# Substitutions in a minibinder against a PPOX class F420-dependent oxidoreductase

The target was a bacterial PPOX class F420-dependent oxidoreductase.

Target sequence: MDESSLAAFDRESYLSLATFRRDGRAVETPVWFAAHAGKLYVFSEGTSGKVKRLRANPRVRIAACNVRGKLKGEWLEGTGRRVDDAGTVQAAYEALLRKYPVQMRITNFLSRLSGRIGRRAILELEV

Starting binder sequence: EEEEVELLEEYLNEEELEKYLLKIIKKNKNIDDFFDYSPEAFSKVIKKLMSEVIKSKKKKKKQ

In silico complex, binder last:
Amino acid sequence: MDESSLAAFDRESYLSLATFRRDGRAVETPVWFAAHAGKLYVFSEGTSGKVKRLRANPRVRIAACNVRGKLKGEWLEGTGRRVDDAGTVQAAYEALLRKYPVQMRITNFLSRLSGRIGRRAILELEV
Amino acid sequence: EEEEVELLEEYLNEEELEKYLLKIIKKNKNIDDFFDYSPEAFSKVIKKLMSEVIKSKKKKKKQ
């Protein structure tokens, strides 16, 4: 994805992220995302189905959508993986905080109260 | 939803926001619905938060 296409995509508030079951069926969920260093980074919950599916199959499709997943654009093919490198995770999290400052603050507060801070995951998408 | 987020940020400081979030948590018996880390789950939290803020403002009007 070139820089102008990535920037246009980053102006959207949500994307629908499709990940794939073993039987080939897609599971589509709306996610928060931010562009950084030519890639897209998604904030997710580490025990979620999308993280499990990406471990088995790195294929993804993405499209801009509203908060409920109604598509605003066409599907693009790509690959995704969970990232654990501290430097990359920090940079991705900072990009997400810049794009969603109130949302991330509320989510972090609720996670601290529930003891779920350790469940946060960053997914890296190449489109 | 983005307008609601902007209004909350403009009208509440951090302590007020946390106070209202605590009220929502205390009123709800299934807290797991709030911790999916998804835009849809967050939208539900924001709607409940706006409702609590509106209720608080209505009490002030009776005085």

All structures and binding effects described here were predicted by computation, and none was measured.

## Mutant 1: F35K

Binder Phe35, in a loop, lay against target Leu110, Ser111, Ser114 and Arg116. F35K left predicted binding about the same, so the starting design remained the parent. Lysine only grazed target Glu45 and Arg116, but binder Phe34 now met target Leu110, perhaps compensating for the missing ring.

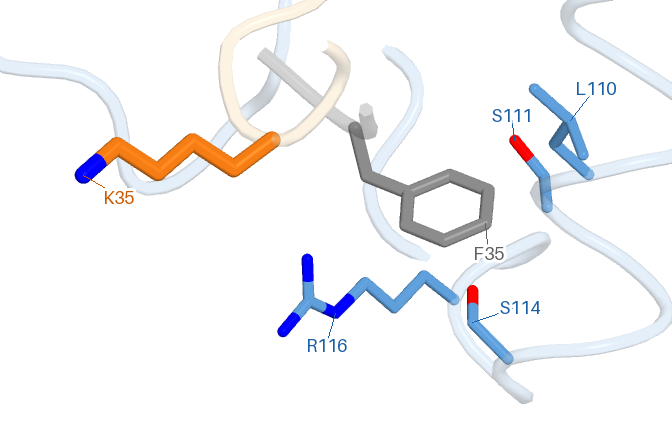
F35K, with the old side chain in gray, the new one in orange, and target Leu110, Ser111, Ser114 and Arg116 in blue. In every panel, a dashed line is a polar contact in that particular model; some don't hold up in repeat predictions, and the text doesn't count them.

## Mutant 2: F42I

In helix 4, binder Phe42 contacted target Trp32, Gln103 and Ile106. F42I was predicted to boost binding, and this mutant became the parent. Isoleucine kept those partners and added Thr107, while binder Tyr37 gained a backbone hydrogen bond to target Trp32. The smaller, branched side chain may have let the neighboring loop settle more comfortably.

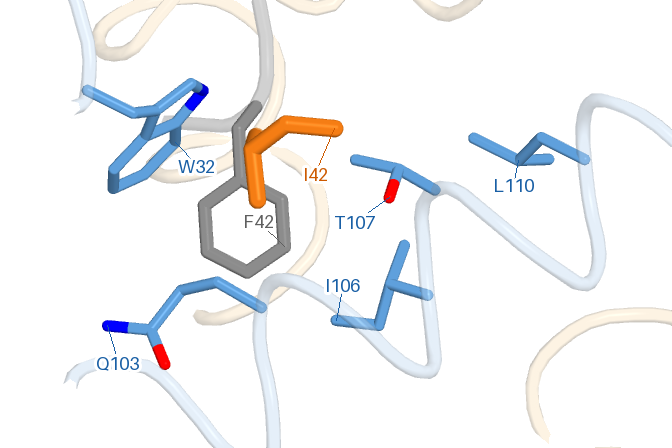
F42I with target Trp32, Gln103, Ile106, Thr107 and Leu110.

## Mutant 3: E40V

Binder Glu40, in helix 4, only brushed target Val67 and Arg68. E40V was computed to be neutral and was not kept. Valine packed against both residues, but the backbone hydrogen bond from binder Tyr37 to target Trp32 disappeared, possibly cancelling the gain.

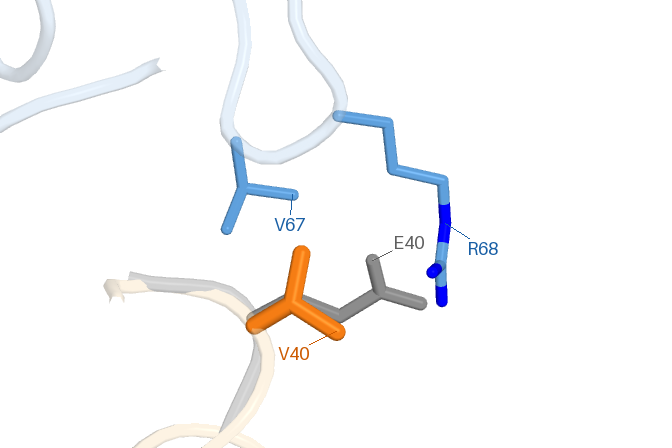
E40V with target Val67 and Arg68.

## Mutant 4: L17E, F35W, S43I

Binder Leu17 in helix 2 rested on target Arg105, loop residue Phe35 on target Leu110 and Ser114, and Ser43 in helix 4 lightly on target Val67. With L17E, F35W and S43I, the mutant was predicted to bind more weakly, and the parent stayed.

Tryptophan added target Arg116 and isoleucine packed against Val67, but glutamate found no stable partner, and binder Leu21 lost target Ile106. A charge on helix 2's nonpolar face may have loosened it, although no substitution was tested separately.

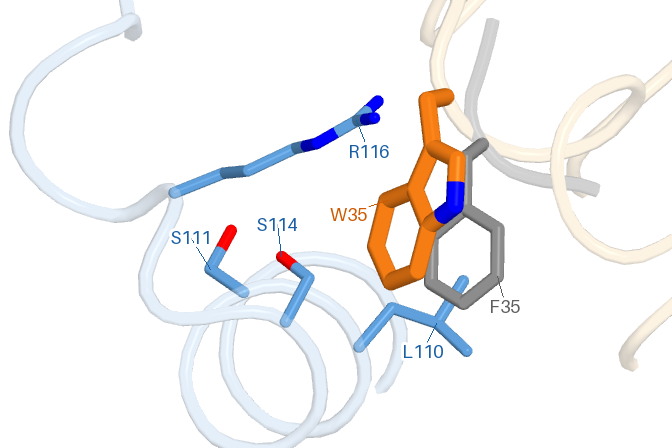
F35W with target Leu110, Ser111, Ser114 and Arg116.

## Mutant 5: D32K, Y37D

Binder Asp32, in helix 3, had no lasting target contact. Binder Tyr37, in the loop, lay among target Phe43, Glu45, Thr107, Leu110 and Ser111, with backbone-mediated hydrogen bonds to Trp32 and Ser111. The modelled interface improved with D32K and Y37D, and both were carried forward.

The new aspartate formed a salt bridge with target Lys50 and hydrogen bonds to Ser44 and the Glu45 backbone, whereas the new lysine merely skimmed target Ser114. This suggested that a short carboxylate suited the polar site, though the pairing left the credit uncertain.

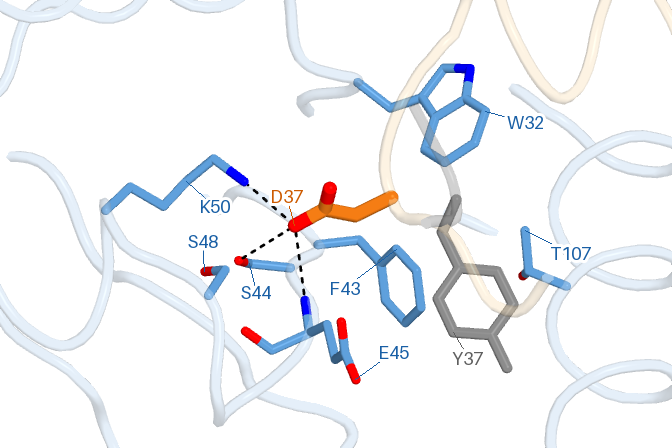
Y37D with target Trp32, Phe43, Ser44, Glu45, Ser48, Lys50 and Thr107.

## Mutant 6: D36T

Binder Asp36, in the same loop, made marginal contact with target Trp32 and Thr107. The D36T mutant was predicted to bind more tightly and became the parent. Threonine made backbone hydrogen bonds to target Glu45 and Thr107, plus a side-chain bond to Glu45. Binder Lys32 and Phe34 also gained backbone hydrogen bonds to target Arg116. Removing a negative charge near target Glu45 probably helped the loop lie closer.

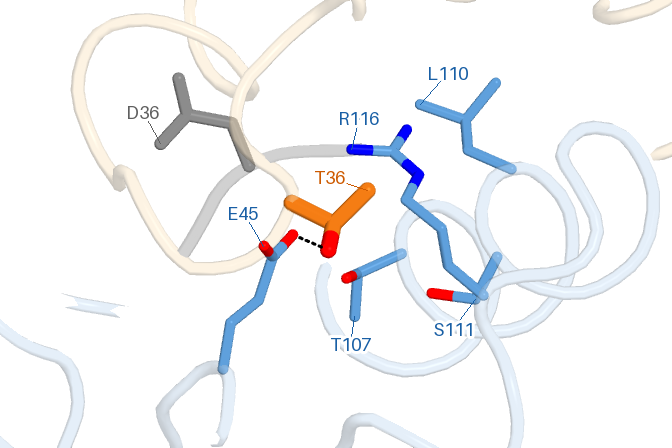
D36T with target Glu45, Thr107, Leu110, Ser111 and Arg116.

## Mutant 7: F34Y, F35K, K62L

In the binder loop, Phe34 hydrogen-bonded through its backbone to target Arg116, and Phe35 grazed target Glu45. Lys62, in the binder's tail, had no stable partner. Together, F34Y, F35K and K62L were computed to be favorable and entered the parent.

Tyrosine retained the backbone bond, lysine brushed target Glu45 and Arg116, and leucine stayed unengaged. Binder Thr36 gained a hydrogen bond to target Ser111, but these small changes did not clearly explain the result.

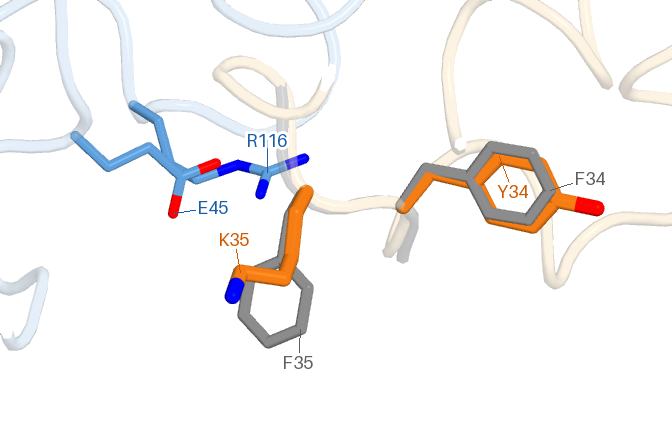
F34Y and F35K with target Glu45 and Arg116.

## Mutant 8: E40K

In this parent, binder Glu40 leaned on target Arg68. Reversing its charge with E40K scarcely altered predicted binding, and the parent was retained. Lysine left Arg68 and just reached target Val67, suggesting that the original contact contributed little.

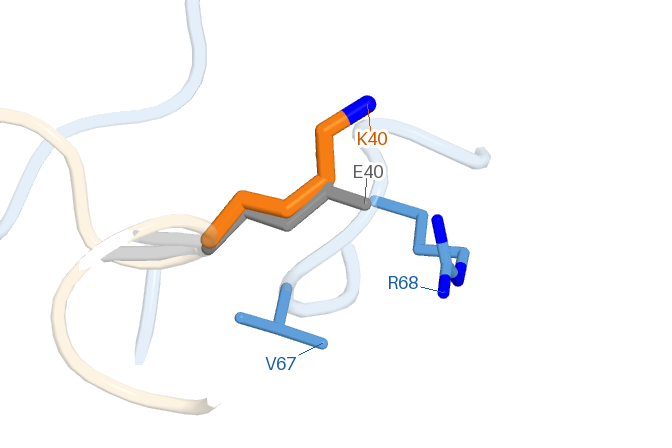
E40K with target Val67 and Arg68.

## Mutant 9: E1D, L22K, D33Y

The binder's N-terminal Glu1 hydrogen-bonded to target Tyr14, its Leu22 in helix 2 met target Phe109, and its Asp33 in helix 3 skimmed target Arg116. E1D, L22K and D33Y were jointly computed to be neutral and were dropped.

Aspartate lost the hydrogen bond, lysine still lay against target Phe109, and tyrosine reached target Ser114. Binder Thr36 lost its bonds to target Thr107 and Ser111, so gains and losses may have balanced.

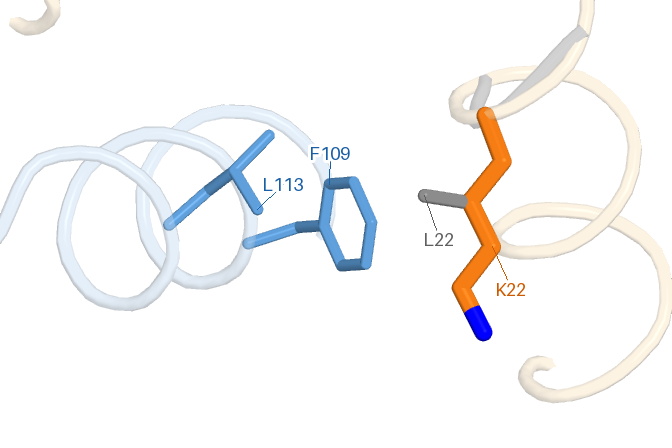
L22K with target Phe109 and Leu113.

## Mutant 10: V45I

Binder Val45, in helix 4, sat against target Ile106. The modelled interface was about as good with V45I, which was not adopted. Isoleucine made only glancing contact with target Ile106 and Leu110, so its extra carbon apparently added no useful packing.

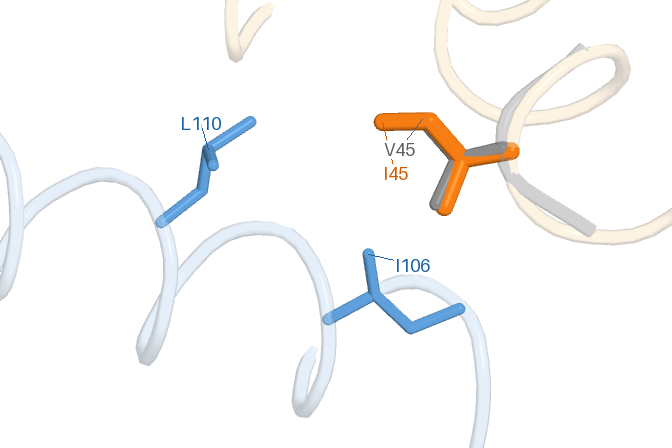
V45I with target Ile106 and Leu110.

## Mutant 11: D33Y

D33Y alone replaced binder Asp33, which lightly touched target Arg116. Predicted binding held level, and the parent stayed. Tyrosine again packed against target Ser114, and binder Lys32 hydrogen-bonded to the backbone of target Leu113. However, binder Thr36 lost contacts with target Thr107, Leu110 and Ser111, suggesting a trade between neighboring sites.

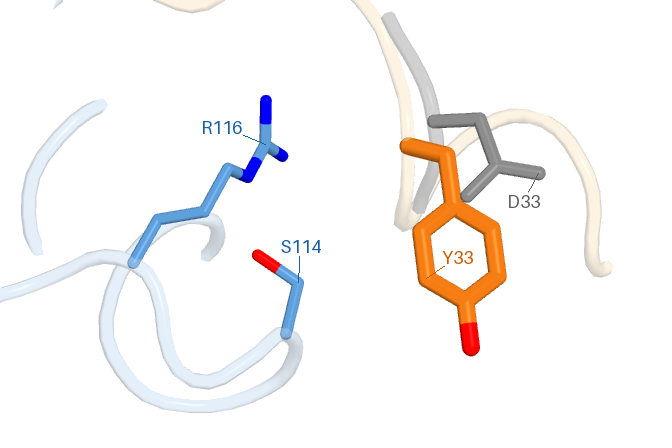
D33Y with target Ser114 and Arg116.

## Mutant 12: E9K

In helix 1, binder Glu9 lay against target Pro101 and Val102. The E9K mutant was predicted to bind about as well as the parent and was set aside. Lysine kept both contacts, which likely depended on the side chain's aliphatic stem more than its charge.

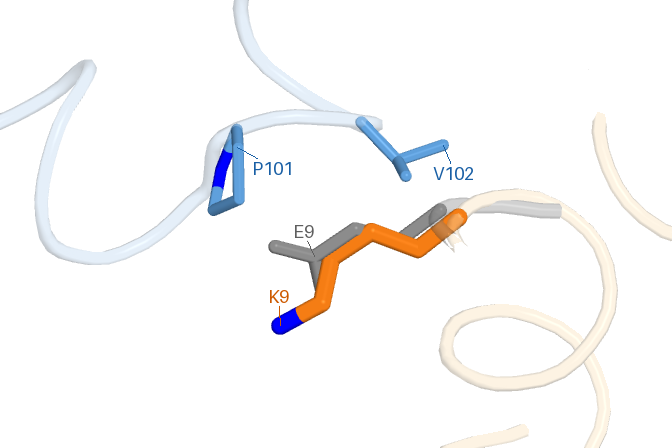
E9K with target Pro101 and Val102.

## Mutant 13: D33Y, S38D, S56D

Binder Asp33 grazed target Arg116, binder Ser38 in the loop grazed target Trp32, and binder Ser56 in helix 4 had no persistent contact. D33Y, S38D and S56D made no appreciable difference to predicted binding and were not kept.

Tyrosine met target Ser114, while neither aspartate gained a partner. Binder Glu1 and Glu2 gained hydrogen bonds to target Gln103 and Ser13, respectively, perhaps offset by contacts lost at binder Leu17 and Thr36.

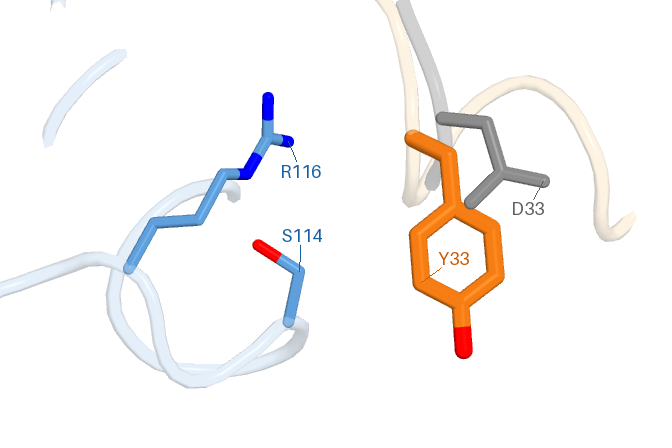
D33Y with target Ser114 and Arg116.

## Mutant 14: L22K, E40K, I46A

Binder Leu22 contacted target Phe109, while in helix 4 binder Glu40 met target Arg68 and binder Ile46 met target Ile106. With L22K, E40K and I46A, the modelled interface deteriorated, and the parent was kept.

Binder Lys22 still met target Phe109, but Lys40 and Ala46 only brushed target Val67 and Ile106, respectively. Binder Leu17 also lost Ile106. Since L22K and E40K had each appeared in neutral mutants, reduced packing around target Ile106 was the likeliest cause, although I46A was never tested alone.

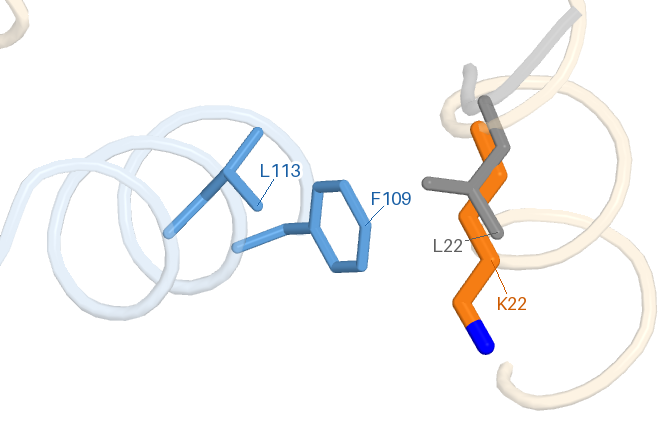
L22K with target Phe109 and Leu113.

## Mutant 15: E1D

E1D shortened binder Glu1, the hydrogen-bond partner of target Tyr14. It was computed to be neutral and was not retained. Aspartate preserved the bond this time, so either acid could apparently reach. Binder Thr36 lost its bond to target Ser111 without evident cost.

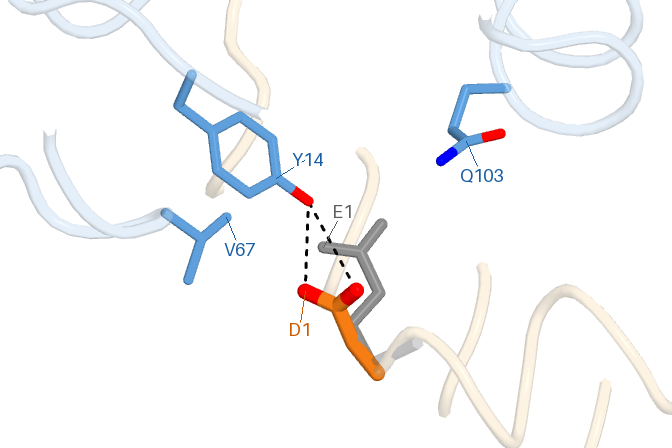
E1D with target Tyr14, Val67 and Gln103.

## Mutant 16: D33E

Binder Asp33 lay at the fringe of target Arg116. Lengthening it with D33E left predicted binding essentially unchanged, and the parent stood. Glutamate touched the arginine just as lightly, suggesting that extra reach alone could not establish a salt bridge.

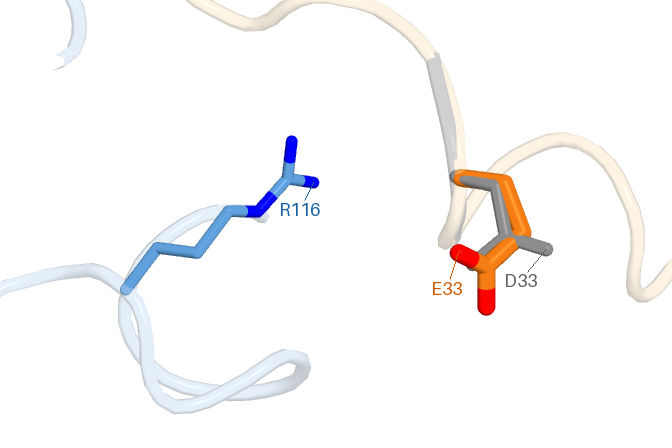
D33E with target Arg116.

## Mutant 17: L21I

Binder Leu21, in helix 2, nestled against target Ile106 and Phe109. The L21I mutant was predicted to bind neither better nor worse and was not carried forward. Isoleucine kept both partners, and binder Leu22 gained target Leu113. This nonpolar patch seemed to accept either branching pattern.

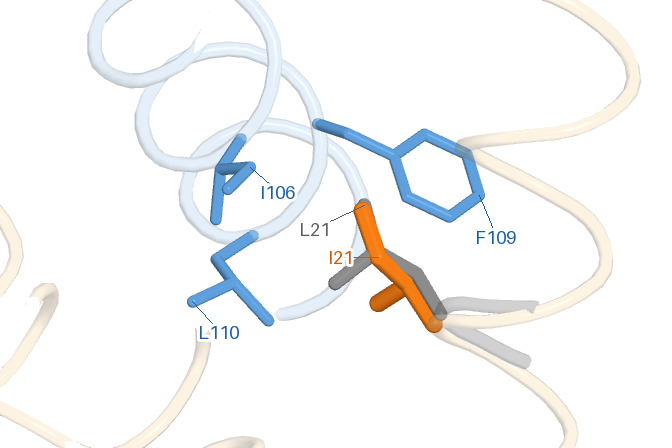
L21I with target Ile106, Phe109 and Leu110.

## The best design and what the predictions favored

Mutant 7 was the best design overall, carrying D32K, F34Y, F35K, D36T, Y37D, F42I and K62L. It was predicted to bind far better than the starting design, and its interface was modelled with confidence.

Final binder sequence: EEEEVELLEEYLNEEELEKYLLKIIKKNKNIKDYKTDSPEAISKVIKKLMSEVIKSKKKKKLQ

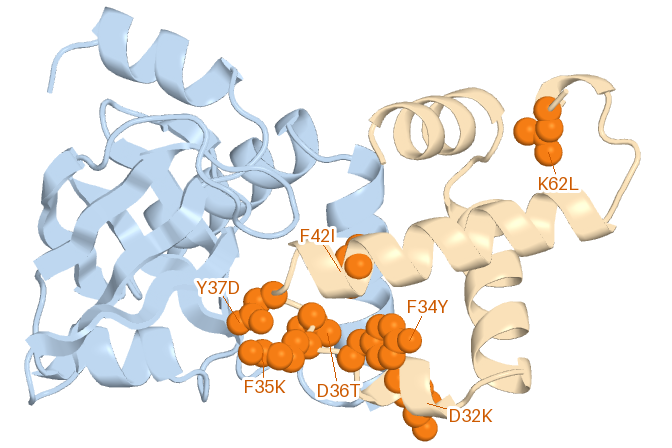
The final complex, with the target in pale blue, the binder in pale orange and side chains that differ from the start as orange spheres.

The predictions favored nonpolar coverage of the target helix bearing Val102, Ile106 and Phe109. Binder Leu17, Leu21, Ile42, Val45, Ile46 and Leu49 surrounded target Ile106, with isoleucine preferred to phenylalanine at position 42. Binder Val5 and Leu8 covered target Val102, and binder Pro39 fitted against target Tyr14, Pro30, Val31 and Trp32.

In the binder loop, the predictions favored short polar side chains: a neutral threonine at 36 to hydrogen-bond with target Glu45, and probably an aspartate at 37 to engage target Ser44 and Lys50. The binder backbone at 32 and 34 held target Arg116, and in helix 2, binder Glu14 formed a salt bridge with target Arg105.

Binder positions 1, 9, 33 and 40 tolerated substitution without predicted gain, even where contacts were added. The changes to avoid appeared to be those that thinned the packing on target Ile106, such as a charge at binder position 17 or alanine at 46, though both were seen only alongside other substitutions.